# Mutating a minibinder against a Streptomyces regulator

The starting design is a 94-residue minibinder that lays its first and third helices against a helix-turn-helix transcriptional regulator from Streptomyces.

Target: MGTLTESERKLIRLVVDGLTNRAITDRLYASVHTVNTHMKHIFTKLDINTRVELTRLAIERGAVANGVD

Starting design: SAREVRRLRRLRRRLIGALANPRTPRRRAQRELARFQRRLRVVARNAYAARRRERRRGGRDPAATRAAEAAVDQVRLFRRALPQLRRLVRRRPQ

Predicted structure:
Amino acid sequence: MGTLTESERKLIRLVVDGLTNRAITDRLYASVHTVNTHMKHIFTKLDINTRVELTRLAIERGAVANGVD
Amino acid sequence: SAREVRRLRRLRRRLIGALANPRTPRRRAQRELARFQRRLRVVARNAYAARRRERRRGGRDPAATRAAEAAVDQVRLFRRALPQLRRLVRRRPQ
């Protein structure tokens, strides 16, 4: 079931805060490819397919998707 | 503008925070949703108008063009997710 890495938690926070992929790449000094790859890993770990689903999980679980710690 | 987008993100964060807290009364969540929706409509109108304006000017102001396109992108992302947020507010107990 895997613990989310610090990098993954940071990305989840930005996605839940509503940043577009371009805004995320700018914020993290990353390429579009890198962001997409990390998002795919996160989606696989959480067994979801979309940003909308990620936001719903954040609301239900609170701490993980809001980037607390 | 970038300022408008930041304010819109802040309103969304307040709504998500309210929904994530099981103690938040439904009426408060409804108010946060209404504030977010009202601001989203204003920002959307302004973003599309700004993009239209910069396109008519042939992109002669690159910074303004980038800002307008970013605002439109942000609006589209938020509109796509809005039905889910509405459902979460509607189904909230209390």
């Amino acid at each position: 079931m895997g613990t989310l890495t610090e990098s993954e938690r940071k990305l989840i926070r930005l996605v839940v805060d509503g940043l577009t992929n371009r805004a995320i790449t700018d914020r993290l000094y990353a390429s579009v490819h890198t962001v997409n790859t990390h998002m795919k890993h996160i989606f696989t770990k959480l067994d979801i397919n979309t940003r909308v689903e990620l936001t719903r999980l954040a609301i239900e679980r609170g701490a993980v998707a809001n980037g607390v710690d | 503008s970038a300022r408008e987008v930041r304010r819109l993100r802040r309103l969304r964060r307040r709504l998500i925070g309210a929904l994530a807290n099981p103690r938040t009364p439904r009426r408060r969540a409804q108010r946060e949703l209404a504030r977010f929706q009202r601001r989203l409509r204003v920002v959307a109108r302004n973003a599309y108008a700004a993009r239209r304006r910069e396109r008519r000017r042939g992109g002669r102001d690159p910074a303004a063009t980038r800002a307008a396109e970013a605002a439109v992108d942000q609006v589209r992302l938020f509109r796509r997710a809005l039905p889910q947020l509405r459902r979460l507010v509607r189904r909230r107990p209390q």

On binder helix 1, Arg9 rests on target Leu19, Arg12 hydrogen-bonds to the backbone of target Val16, and Arg13 forms a salt bridge with target Asp17. Binder Ile16 and Leu19 cover target Ile59.

On helix 3, Asp73 pairs with target Arg22, while Gln74, Leu77 and Phe78 line the target's Gly18–Thr20 loop. Further along, binder Gln84 meets target Val52 and Arg56, and binder Leu88 reaches target Ile59.

All structures and effects here come from computation, not from experiment. Each design mutates the current lead, initially the starting binder.

## Arg35Ala

What does trimming this helix 2 arginine do?

Prediction: Arg35Ala makes essentially no difference. Neither side chain holds a lasting contact with the target, and the starting design remains the current lead.

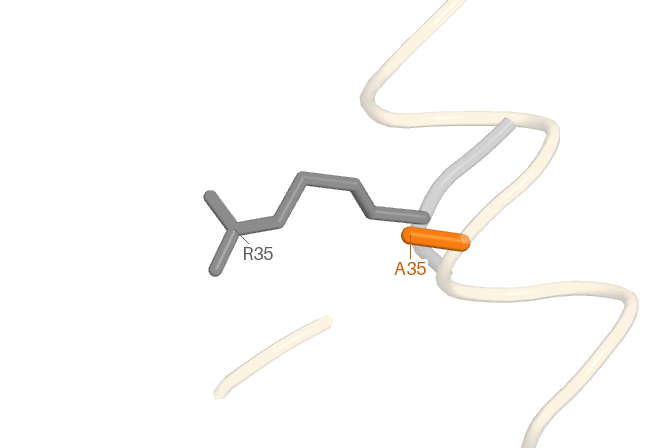
Arg35Ala, with the old side chain gray and the new one orange; target residues, blue in close-ups, are too distant to appear. In every panel, a dashed line is a polar contact in that particular model; the discussion ignores those that don't recur across predictions.

## Gln74Lys and Ala81Ser

How do lysine and serine fare on helix 3?

Prediction: Gln74Lys with Ala81Ser gives a predicted loss. Gln74 normally hydrogen-bonds to the target's Gly18 backbone and lies against its Thr20. The mutant cannot be placed reliably, so its contacts offer no explanation.

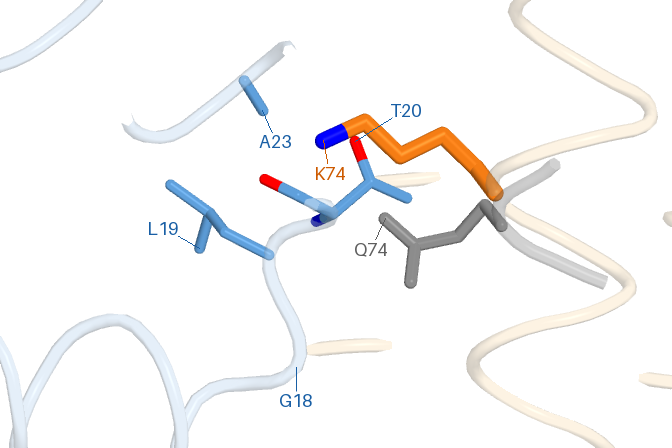
Gln74Lys, overlaid on the earlier pose, beside target Gly18, Leu19, Thr20 and Ala23.

## Ala81Asn

What happens when position 81 becomes asparagine?

Prediction: Ala81Asn brings a large predicted gain. Alanine only grazes target Val52, whereas asparagine reaches from helix 3 to both Val52 and Thr55, probably filling spare room at the interface. This design becomes the current lead.

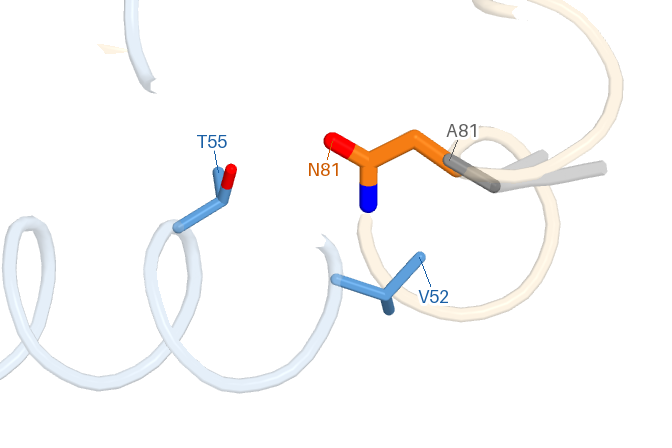
Ala81Asn beside target Val52 and Thr55.

## Gln74Tyr and Gln84Tyr

Can tyrosines stand in for these helix 3 glutamines?

Prediction: A large predicted loss follows Gln74Tyr with Gln84Tyr. Both rings touch the target, but the glutamines' hydrogen bonds to its Gly18 and Val52 backbones vanish, suggesting that bulk cannot replace them. Contacts with target Ile59 and Ala63 also disappear elsewhere.

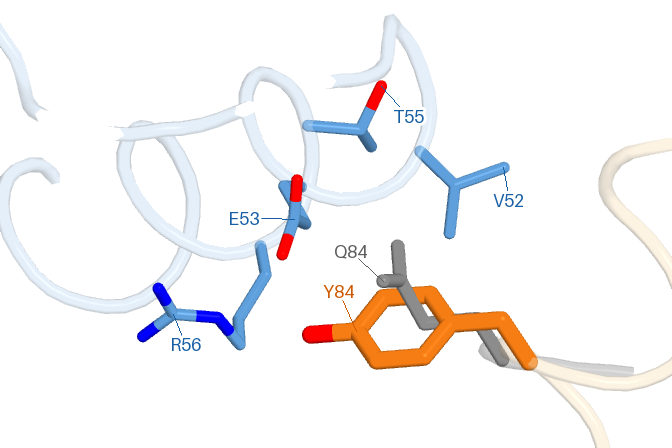
Gln84Tyr among target Val52, Glu53, Thr55 and Arg56.

## Leu77Tyr

How does an aromatic ring suit position 77?

Prediction: Leu77Tyr is a predicted loss. Tyrosine keeps leucine's contact with target Arg51, trades Thr20 for Gly18 and hydrogen-bonds to Thr55. Binder Asn81 meanwhile loses touch with that same Thr55, so the new bond may come at the expense of existing packing.

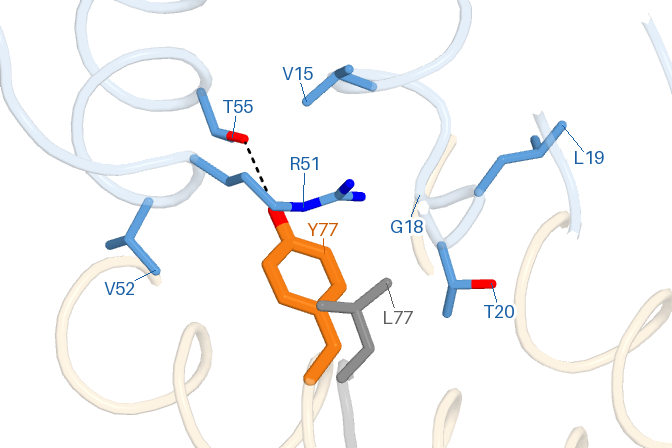
Leu77Tyr with target residues including Gly18, Thr20, Arg51 and Thr55.

## Phe78Thr and Gln84Gly

What follows from shrinking two helix 3 residues?

Prediction: Phe78Thr and Gln84Gly produce a large predicted loss. Threonine gives up phenylalanine's contact with target Gly18, and glycine merely brushes target Val52, without glutamine's hydrogen bond. Both also favor helices less, which may add to the cost.

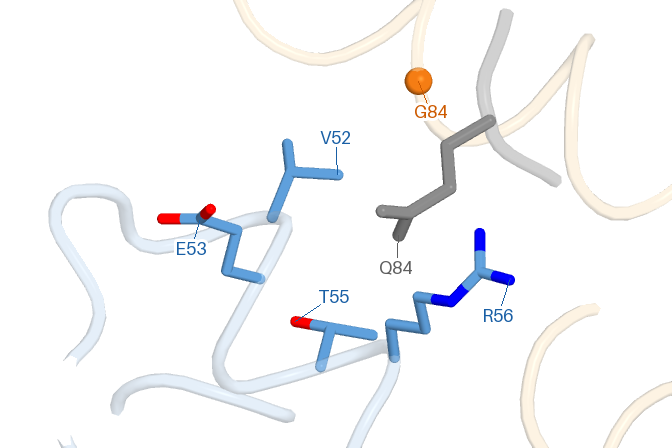
Gln84Gly near target Val52, Glu53, Thr55 and Arg56.

## Ala20Gly and Phe78Tyr

What if helix 1 sheds a methyl group and helix 3 acquires a hydroxyl?

Prediction: For Ala20Gly with Phe78Tyr, the predicted loss is large. Glycine keeps alanine's backbone hydrogen bonds but not its packing against target Gly62. Tyrosine adds a bond to the backbone of target Asp17, yet helix 3 loses contacts with target Arg51, Thr55 and Arg56, which may outweigh it.

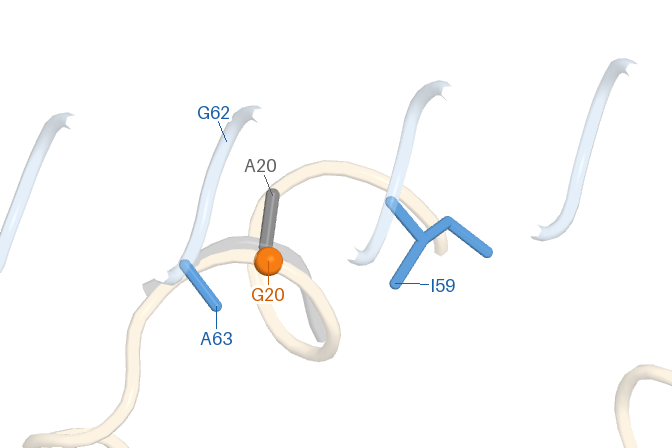
Ala20Gly near target Ile59, Gly62 and Ala63.

## Asn21Leu

What does leucine do in the loop after helix 1?

Prediction: Asn21Leu leads to a predicted loss. Asparagine just skims target Asn66, and leucine makes no persistent contact. Binder Ala20 and Pro22 both lose contacts with target Ala63, so the effect may be indirect, through the loop's shape.

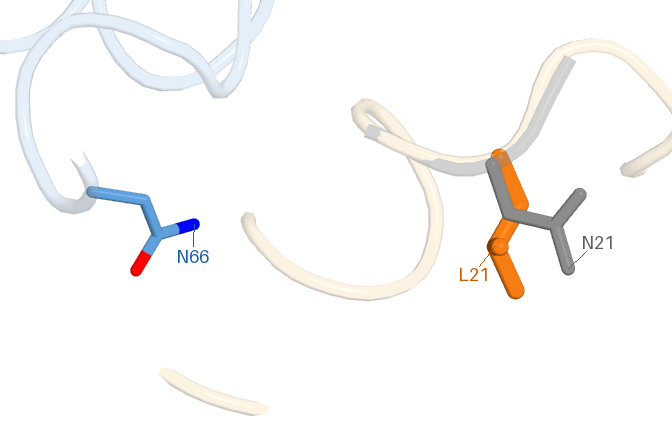
Asn21Leu near target Asn66.

## Ile16Met and Gln84Glu

How do an unbranched side chain and a new negative charge combine?

Prediction: Ile16Met with Gln84Glu yields a predicted gain. Where isoleucine rests on target Ile59, methionine lies across Val52, Thr55 and Arg56. Glutamate exchanges a hydrogen bond to the backbone of target Val52 for one to target Thr50, though it approaches the target's like-charged Glu53. Either mutation could be responsible, and both enter the current lead.

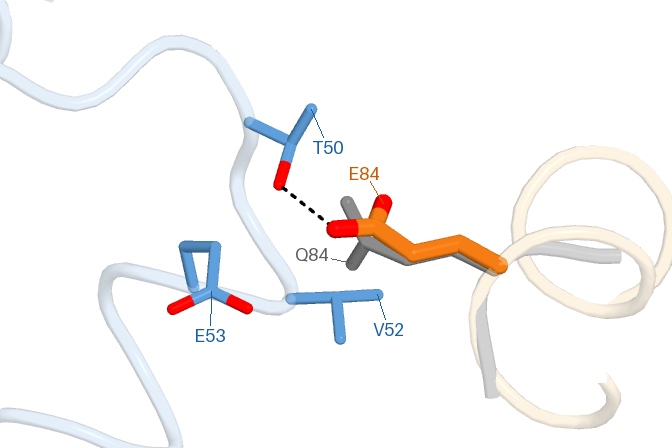
Gln84Glu beside target Thr50, Val52 and Glu53, with the old binder overlaid on the new pose.

## Arg13Ala and Leu77Gln

What comes of shortening position 13 and making position 77 polar?

Prediction: Arg13Ala with Leu77Gln shows a large predicted loss. In the current lead, binder Arg13 leans on target Val16 and Ile59, contacts that alanine lacks. Glutamine only grazes target Thr20 and Arg51, where leucine sits snugly. Thinner packing on both helices is the likely cause.

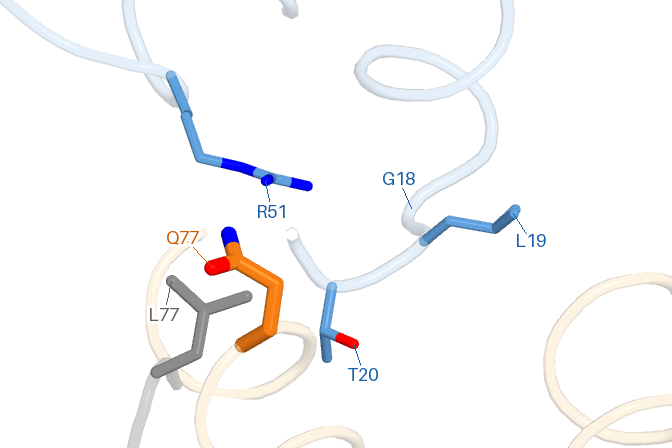
Leu77Gln near target Gly18, Leu19, Thr20 and Arg51.

## Met16Leu

How does leucine compare with methionine on helix 1?

Prediction: Met16Leu alone causes a large predicted loss. Leucine retains target Thr55 but swaps Val52 and Arg56 for Ile59 and Val64. Since both side chains are hydrophobic, methionine's reach and flexibility probably make the difference.

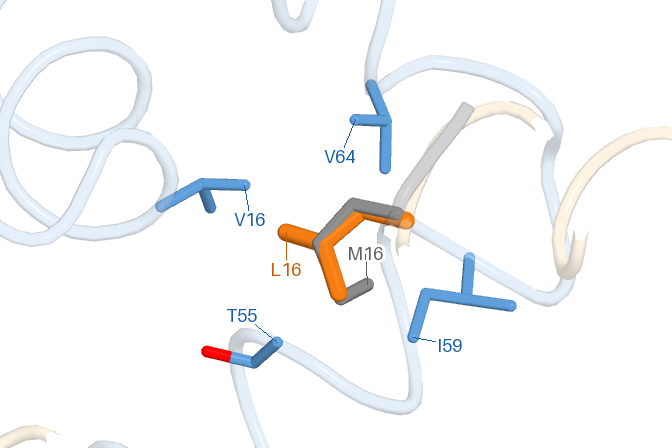
Met16Leu among target Val16, Thr55, Ile59 and Val64, with the old binder overlaid on the new pose.

## Gln74His and Leu85Lys

How does helix 3 respond to histidine and lysine?

Prediction: The result of Gln74His with Leu85Lys is a large predicted loss. The mutations replace a hydrogen-bond partner of target Gly18 and a nonpolar neighbor of target Val52. Lysine's charge may sit poorly against valine, but no dependable pose emerges to support that idea.

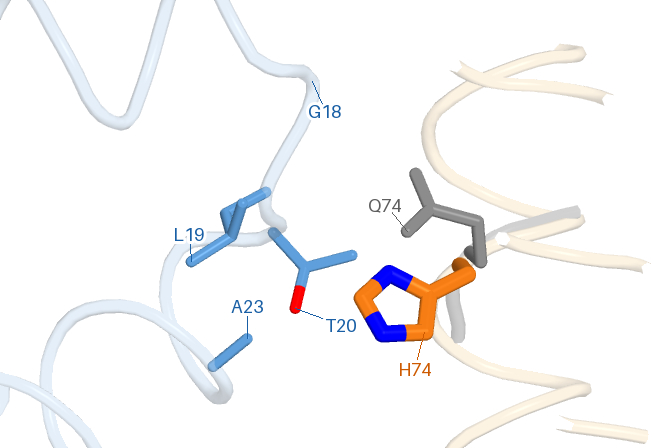
Gln74His, overlaid on the earlier pose, beside target Gly18, Leu19, Thr20 and Ala23.

## Arg9Tyr and Phe78Tyr

What happens with a new tyrosine on each interface helix?

Prediction: Arg9Tyr and Phe78Tyr together bring a large predicted loss. Arginine's packing on target Leu19 gives way to glancing contacts with Asp17 and Gly18. Binder Tyr78 hydrogen-bonds to the backbone of target Gly18 instead of lying against it. A regained salt bridge between binder Asp73 and target Arg22 apparently cannot compensate.

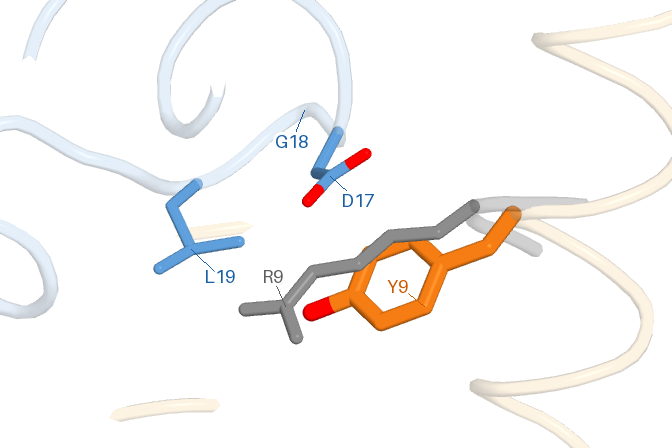
Arg9Tyr near target Asp17, Gly18 and Leu19.

## Arg12Phe and Gly17Glu

What do an aromatic ring and an acid do on helix 1?

Prediction: Arg12Phe with Gly17Glu delivers a predicted gain. Phenylalanine forgoes arginine's hydrogen bonds to target Val15, Val16 and Thr55, settling against Gly18 and Thr55. Glutamate rests on target Ile59, which glycine hardly reaches, and may also steady the helix. Their contributions cannot be separated, and both join the current lead.

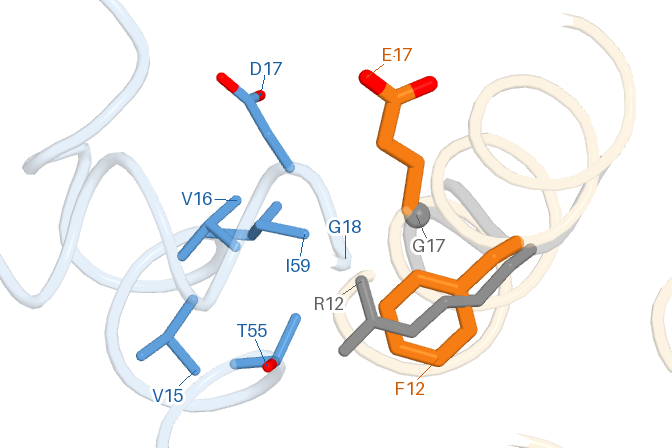
Arg12Phe and Gly17Glu with target residues including Val15, Val16, Gly18, Thr55 and Ile59.

## Arg9Asn and Arg13Tyr

What if two helix 1 arginines become neutral?

Prediction: Arg9Asn with Arg13Tyr ends in a large predicted loss. The binder adopts a different pose, with position 9 leaving target Gly18 and Leu19 for Val16. Tyrosine meets the target's Ile12 and Arg13, but cannot reproduce the salt bridge to its Asp17. The arginines may help orient the binder.

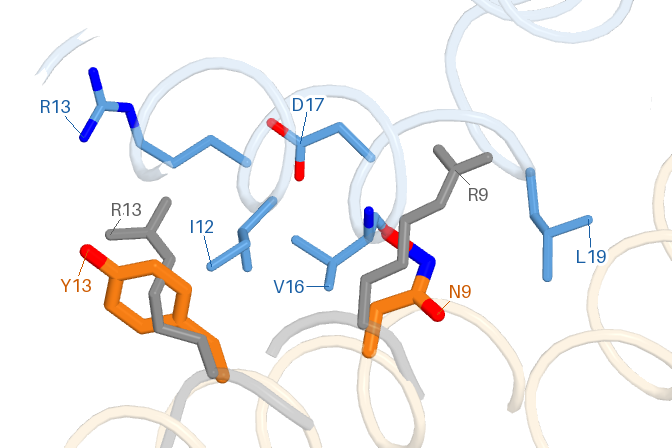
Arg13Tyr and Arg9Asn near target Ile12, Arg13, Val16, Asp17 and Leu19, with the old binder overlaid on the new pose.

## Glu84Lys

What does reversing the charge at position 84 do?

Prediction: Glu84Lys comes out as a predicted loss. Lysine forms a salt bridge with target Glu53, but gives up glutamate's hydrogen bond and packing with target Thr50. Binder Arg92 also ends up near the target's like-charged Arg56. These costs seem to outweigh the new charge pair.

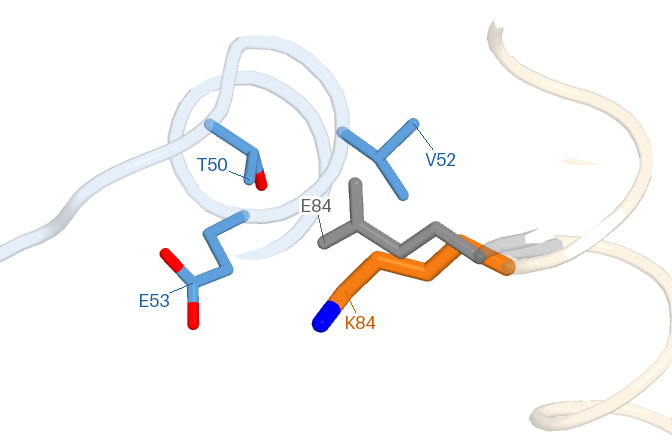
Glu84Lys beside target Thr50, Val52 and Glu53.

## Met16Glu and Leu77Ser

How do polar residues fare in place of these two hydrophobic ones?

Prediction: Met16Glu with Leu77Ser gives a large predicted loss. Glutamate touches target Thr55 and Ile59 but misses Val52 and Arg56. Serine leaves target Arg51 and scarcely reaches Thr20, which also loses its contact with binder Gln74. Reduced nonpolar packing is a plausible cause.

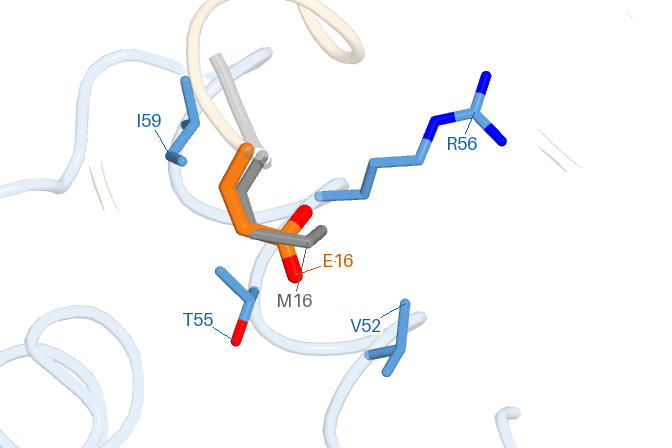
Met16Glu among target Val52, Thr55, Arg56 and Ile59.

## What this target wants from a binder

The best design carries Arg12Phe, Ile16Met, Gly17Glu, Ala81Asn and Gln84Glu, a large predicted gain over the start, with a confidently modelled interface.

Final design: SAREVRRLRRLFRRLMEALANPRTPRRRAQRELARFQRRLRVVARNAYAARRRERRRGGRDPAATRAAEAAVDQVRLFRRNLPELRRLVRRRPQ

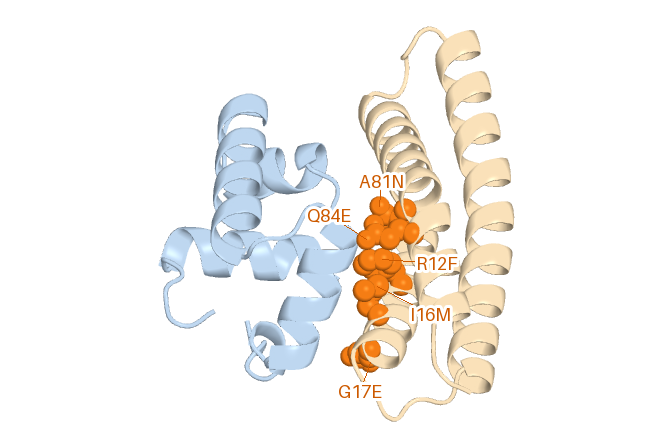
The final complex, with the target pale blue, the binder pale orange and side chains that differ from the start as orange spheres.

The predictions favor close packing over the target's Gly18–Thr20 loop and its surface from Thr50 to Ile59. Single mutations give the clearest preferences on the binder: asparagine over alanine at 81, beside target Val52; flexible methionine over leucine at 16; leucine over tyrosine at 77; and glutamate over lysine at 84, where it hydrogen-bonds to target Thr50.

Paired mutations suggest, less certainly, arginines at binder positions 9 and 13, phenylalanines at 12 and 78, glutamate at 17, a backbone-bonding glutamine at 74 and nonpolar leucine at 85. The predictions disfavor stripping back interface side chains, putting leucine in the loop at 21, and introducing tyrosine at the positions tested. They also weigh against adding a hydrogen bond or salt bridge at the expense of packing on those two target surfaces.